# Design review: a minibinder against a Nocardioides EF-hand protein

The surface that the binder covered on its target, an EF-hand domain-containing protein from Nocardioides, was a hydrophobic patch formed by several helices and bordered by loops rich in aspartate and glutamate. All structures and binding outcomes described here were computed by a model that predicts structure, and none was measured in an experiment.

Target sequence: MKRVLSAAALVLAGATLTACGGAPTDASESDFCDAMTSAGQSIVEQGEKDGDEKVDFGDAIDELESTGTPEGISDDAREGFESVLDAMKELDGKTVDEVNDESDDLDGDDEFGDYYLETCSGA

Starting binder, 74 residues: DEEEEEKKRLKVIKRFKRFFKRILKIIKIFLRPYIKELNEEDDEEDDDDDEEVMEEALYIFIKFLEERKKKKKQ

Predicted structure:
């Protein structure tokens, strides 16, 4: 990893719209649906943990970030995808008991959920 | 065997009932297709009973994942 390049890339703003700012936008629908299933499985597996164990979303985050979304997704739905990733990153590494009840605004989550349902229903 | 697997499923569901709004909101997104399958009537139904709908969707998803694993090992 080139830390100096990452610092320069952060000048591009916000949610790090750098050269690696966000997941790909040219995924096949098949790869996207598979990634969502695998990520969901990783999240469900966290439910087997005791309260003092750490939530580990690392595999889910990596899968979703490496796969991204298809080109056909709306801008609002893609924003929802990124909002979900950001929320997962924030919770990653906290214990099951430490997950707080603070609500986050997940901008575009409804639009992303609708896209996921339309694209992957029956998968 | 089957009784052991059912205990695991119920444990997972019970653990997610303890999660806060953040985790519940994230989980709902990943379970969206399984929630829709349960609510075949109207979209405006059941904001009051989100927990029960989410529990059932989670149960269906877990069983789906188990079947997917079995097929891959064959």

The binder began with three helices on this surface. Its first helix laid Phe16 against target Ile43, Val44 and Gly47. Its second set Phe30 among target residues including Met36, Ala39, Ile43 and Val84. Its third covered target Val44 with Leu58, Phe61 and Ile62.

Each step changed the parent, meaning the best design up to that point. Residues belong to the binder unless marked as the target's.

## Step 1: Positions 29 and 30

Ile29→Met/Phe30→Asn was predicted to diminish binding and was dropped. In the parent's second helix, Ile29 rested on target Phe112, while Phe30 filled the hydrophobic patch and made a backbone hydrogen bond to target Tyr116. The variant could not be placed reliably. A small polar amide probably substituted poorly for the aromatic ring, although methionine may have contributed.

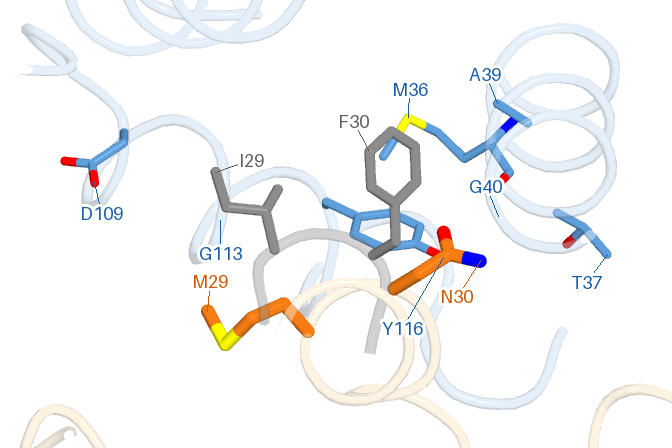
Ile29→Met/Phe30→Asn laid onto the parent's pose, with old side chains in gray, new ones in orange and target residues, including Met36, Ala39 and Tyr116, in blue. Each close-up shows one of several predicted models, with close polar atoms joined by dashes; the text follows the consensus of the predictions, so the two can differ.

## Step 2: Positions 24 and 28

Leu24→Arg/Lys28→Arg was superior by the score and became the parent. Neither second-helix position touched the target consistently, before or after. Elsewhere, Arg22 reached target Ser103, while Phe30 lost contact with target Leu64, Met88 and Tyr116. These shifts did not explain the gain, though extra positive charge may have suited the acidic target.

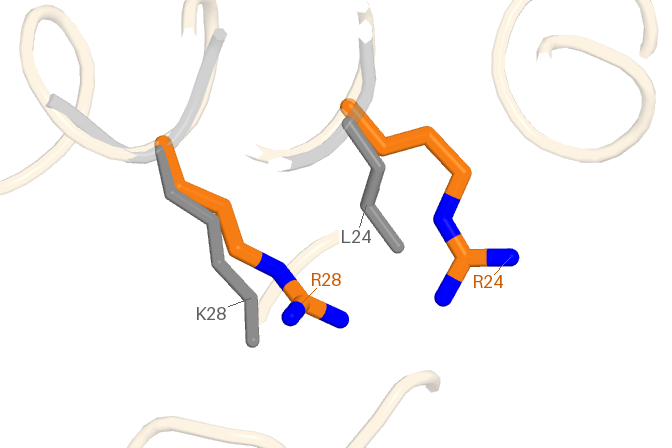
Leu24→Arg/Lys28→Arg, with no target residue near enough to be drawn.

## Step 3: Position 29

With Ile29→Arg, computed binding went down, so isoleucine stayed. It had lain against target Asp109 and Phe112, whereas arginine met target Val84 and formed no salt bridge. Phe30 recovered its hydrogen bond to target Tyr116, but that did not compensate. The site seemed to prefer a compact hydrophobic side chain despite the acids nearby.

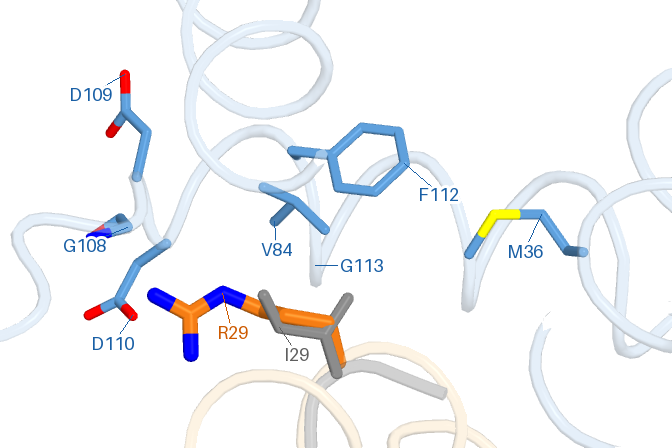
Ile29→Arg beside target Val84, Asp109, Asp110 and Phe112.

## Step 4: Positions 32 and 68

Arg32→Gln/Arg68→Ile was far inferior by the score and was discarded. Arg32 had touched target Gly113 and formed a salt bridge with target Asp114, while Arg68, on the third helix, had leaned on target Thr37. No dependable binding arrangement emerged for the variant. Losing the bridge and some positive charge was a plausible cause, but neither change was tested alone.

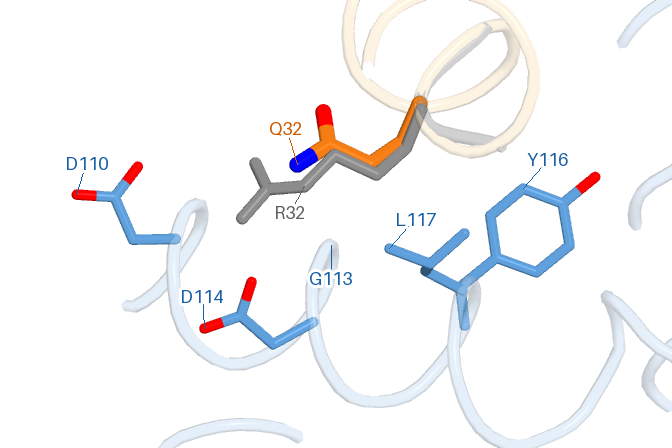
Arg32→Gln near target Gly113, Asp114 and Leu117.

## Step 5: Position 25

Lys25→Pro left computed binding about level, and the parent was retained. Proline preserved lysine's contact with target Leu106, while Arg22 left target Ser103 and replaced Ile23 against target Val99. Proline is often tolerated near the start of a helix, which may explain why it cost little this early in the second.

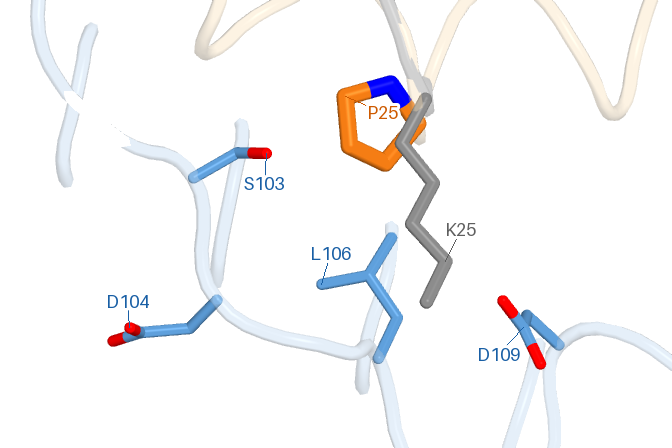
Lys25→Pro alongside target Ser103, Asp104 and Leu106.

## Step 6: Positions 16 and 61

Phe16→Lys/Phe61→His was predicted to diminish binding sharply and was not kept. The parent's rings had covered the same target helix, Phe16 at target Val44 and Gly47, and Phe61 at target Gly40 and Val44. The variant's placement was uncertain. Charged or polar replacements presumably matched this nonpolar stretch poorly, though their separate effects were unknown.

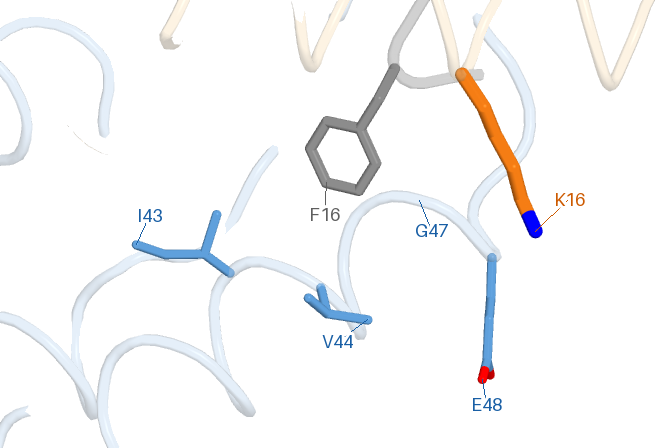
Phe16→Lys laid onto the parent's pose, near target Ile43, Val44, Gly47 and Glu48.

## Step 7: Positions 33 and 36

Pro33→Phe/Lys36→Leu proved inferior by the score, leaving the parent in place. Along the second helix, Pro33 had nestled against target Tyr116 and Leu117, and Lys36 had also touched that leucine. The model found no convincing fit for the variant. Phenylalanine may have been too bulky for proline's place, but the changes could not be separated.

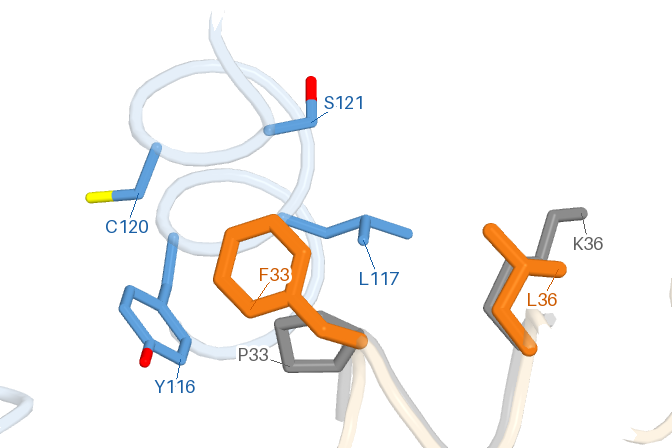
Pro33→Phe/Lys36→Leu next to target Tyr116, Leu117 and Cys120.

## Step 8: Positions 12 and 20

After Val12→Lys/Phe20→Met, computed binding went up, and both first-helix changes were carried forward. Lys12 only grazed target Glu48, where valine had rested, and Met20 lost the backbone hydrogen bond that Phe20 had made to target Asn100. The benefit may have been indirect: Phe19 gained contact with target Val55 and Phe57, and Arg22 traded target Glu90 and Leu91 for a hydrogen bond to the backbone of target Asp97.

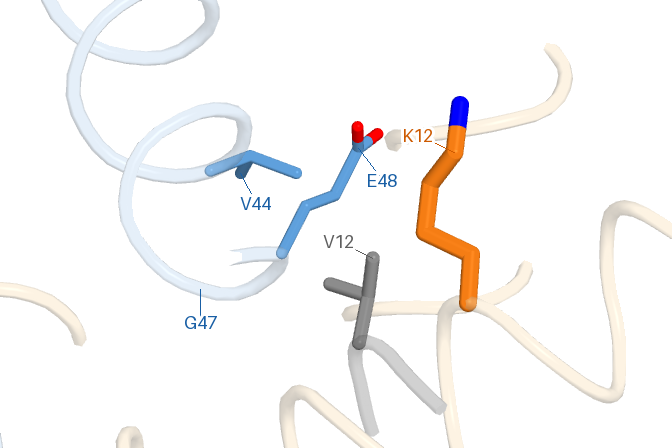
Val12→Lys near target Val44, Gly47 and Glu48.

## Step 9: Positions 18 and 19

Arg18→His/Phe19→His lowered computed binding and was set aside. Arg18's salt bridge to target Asp97 vanished. Phe19 had fitted among target Gln46, Gly47, Val55 and Phe57, whereas His19 met only target Val96. Arg22 also lost hydrogen bonds to the target backbone. The missing charge, the poorer hydrophobic packing or both could have been responsible.

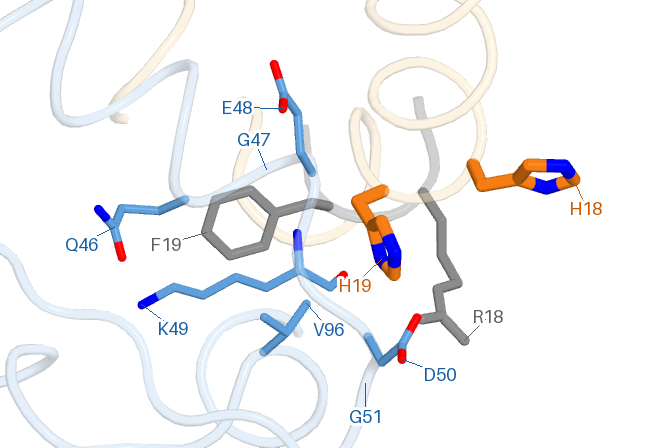
Arg18→His/Phe19→His with target Gln46, Gly47, Asp50 and Val96.

## Step 10: Positions 29 and 53

Ile29→Val/Val53→Ile was roughly equivalent by the score and was not adopted. Val29 kept isoleucine's contacts with target Val84 and Phe112 but no longer reached target Asp109, and Arg24 lost a salt bridge to target Asp101. Position 53, on the third helix, made no lasting contact in either form. Preserving the hydrophobic contacts at position 29 appeared to be enough.

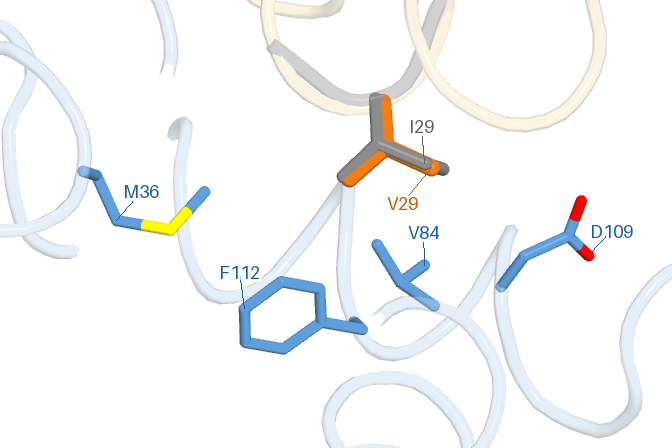
Ile29→Val among target Met36, Val84, Asp109 and Phe112.

## Step 11: Position 24

Arg24→Pro was predicted to diminish binding, so arginine remained. Its salt bridge with target Asp101 gave way to proline resting on target Val99. Phe19 also lost target Gln46, Val55 and Phe57, and new contacts, including a salt bridge from Arg32 to target Asp110, did not compensate. Besides removing a charge, proline may have altered the turn that positioned the first helix.

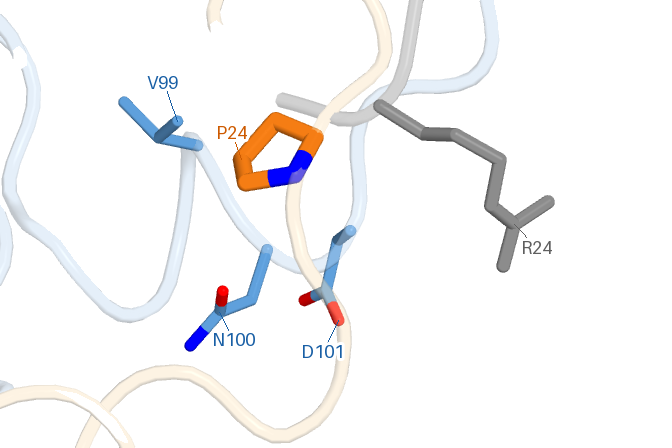
Arg24→Pro beside target Val99, Asn100 and Asp101.

## Step 12: Position 25

Lys25→Pro, repeated on the newer parent, made little difference to computed binding and was not retained. Here lysine had hydrogen-bonded to the backbone of target Ser103, formed a salt bridge with target Asp105 and touched target Asp104 and Leu106. Proline kept only the leucine contact. The polar interactions either added little or were offset by new ones, from Arg22 to target Val96 and from Arg32 to target Asp110.

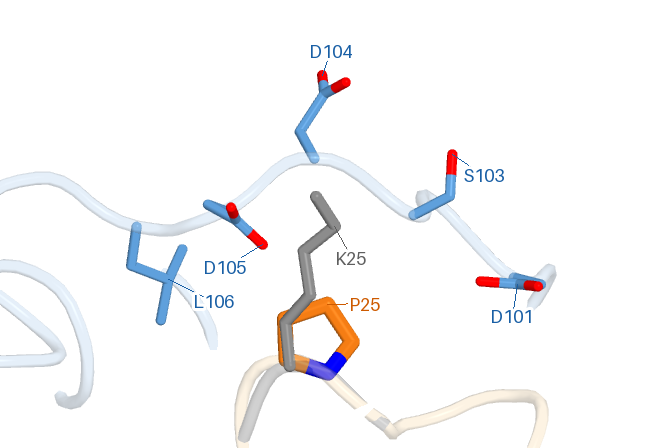
Lys25→Pro near target Ser103, Asp104, Asp105 and Leu106.

## Step 13: Positions 29 and 58

Ile29→Asp/Leu58→Lys sent computed binding steeply down and was rejected. Ile29 had contacted target Val84, Asp109 and Phe112, and Leu58 had covered target Val44. The variant's position on the target was unresolved. Both changes put charge at hydrophobic contacts, and target Asp109 may also have repelled the new aspartate.

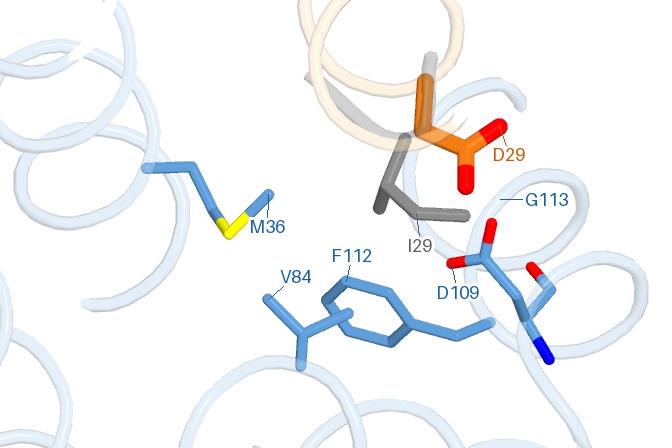
Ile29→Asp with target Val84, Asp109 and Phe112.

## Step 14: Positions 36 and 69

Lys36→Glu/Lys69→Glu was predicted to boost binding and gave the next parent. Glu36 touched target Leu117 as lysine had, and position 69 had no stable contact either way. Farther off, Arg24 and Lys25 gained backbone hydrogen bonds to target Asp101, while Arg24's salt bridge to it disappeared. The contacts at the changed positions offered no explanation for the gain.

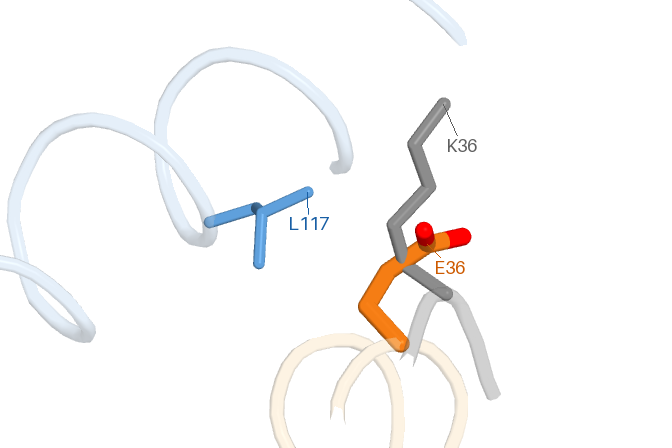
Lys36→Glu beside target Leu117.

## Step 15: Positions 25 and 34

Lys25→Tyr/Tyr34→Met was inferior by the score and went no further. Tyr25 still touched target Asp101 and Leu106 but lacked Lys25's hydrogen bonds to target Asp101, Glu102 and Asp104. Met34 lost tyrosine's faint contact with target Tyr116. Arg24 and Ile26 also lost backbone hydrogen bonds to target Asp101. Since proline had been tolerated at position 25 in earlier parents, tyrosine's bulk or the change at position 34 may have mattered more than losing lysine.

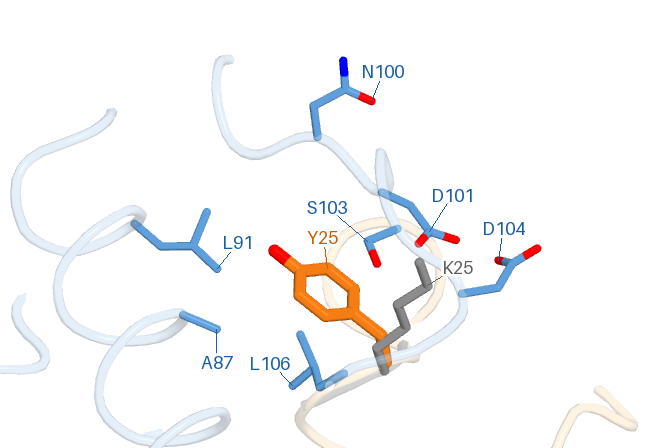
Lys25→Tyr near target Asp101, Ser103, Asp104 and Leu106.

## Step 16: Position 16

Phe16→Val was superior by the score and was carried forward. Valine maintained the ring's contacts with target Val44 and Gly47. Meanwhile, Lys12 settled against target Glu48 and formed a salt bridge with it, and Phe19 reached target Ile43. The smaller hydrophobic side chain probably let the first helix sit more snugly.

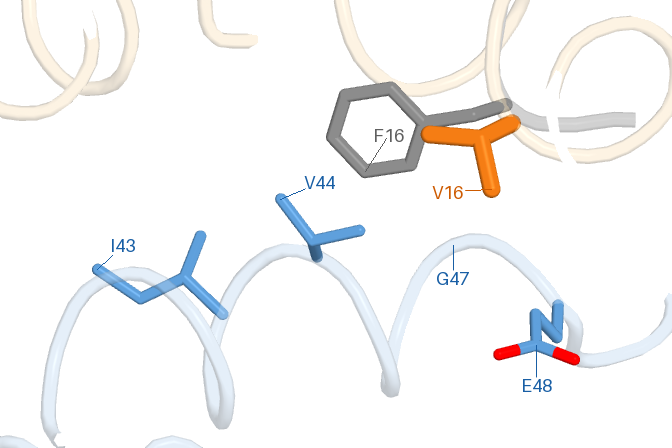
Phe16→Val facing target Ile43, Val44, Gly47 and Glu48.

## Step 17: Positions 16 and 61

With Val16→His/Phe61→His, computed binding went far down, and the parent stood. His16 kept valine's contacts, reached target Glu48 and hydrogen-bonded to the backbone of target Val44. His61, however, only brushed target Gly40, Gln41 and Val44, which phenylalanine had covered. Phe61→His also featured in the large drop at step 6, making it a suspect, but it was never separated from a change at position 16.

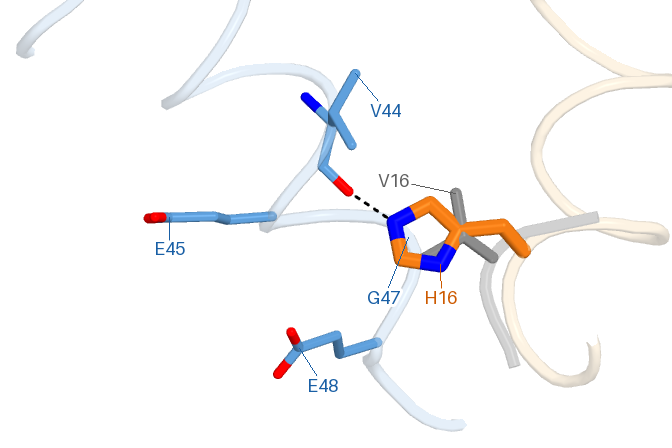
Val16→His alongside target Val44, Glu45, Gly47 and Glu48.

## The resulting design

The best design came from step 16. It was far superior to the start by the score, and its interface was predicted with confidence. It carried Val12→Lys/Phe16→Val/Phe20→Met/Leu24→Arg/Lys28→Arg/Lys36→Glu/Lys69→Glu, of which only Phe16→Val was tested alone.

Final sequence: DEEEEEKKRLKKIKRVKRFMKRIRKIIRIFLRPYIEELNEEDDEEDDDDDEEVMEEALYIFIKFLEEREKKKKQ

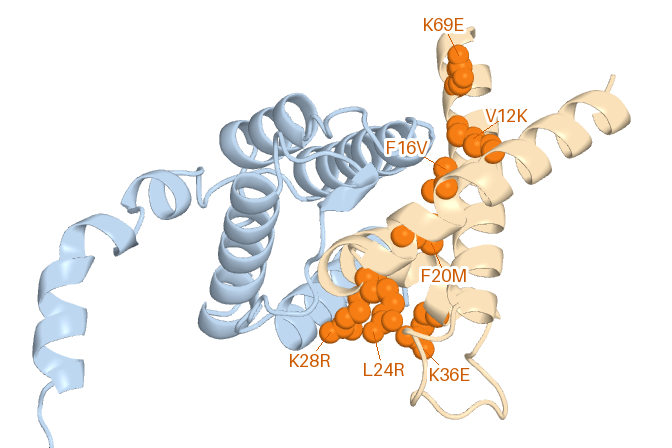
The whole final complex, with the target in pale blue, the binder in pale orange and side chains that differ from the start as orange spheres.

## What this target wanted from a binder

The predictions favored a hydrophobic center: Phe30 among target Met36, Ile43 and Val84, Phe19 against target Val55 and Phe57, and Leu58 and Phe61 over target Val44. They preferred valine to phenylalanine at position 16 and accepted isoleucine or valine at position 29, beside target Phe112. Pro33 remained against target Tyr116.

At the rim, the favored design paired basic side chains with acids: Lys12 with target Glu48, Arg15 with target Asp50, Arg18 with target Asp97, Arg28 with target Asp109 and Asp110, Arg32 with target Asp114, and Arg68 with target Asp34. Its backbone at positions 24 to 26 hydrogen-bonded to target Asp101. Positive charge was not needed everywhere, since glutamates at positions 36 and 69 together raised computed binding.

The predictions argued most directly against arginine at position 29 and proline at position 24. Paired changes also cautioned against removing Arg18 or Arg32, adding bulky rings at position 25 or 33, and placing polar or charged side chains at position 16, 19, 30, 58 or 61.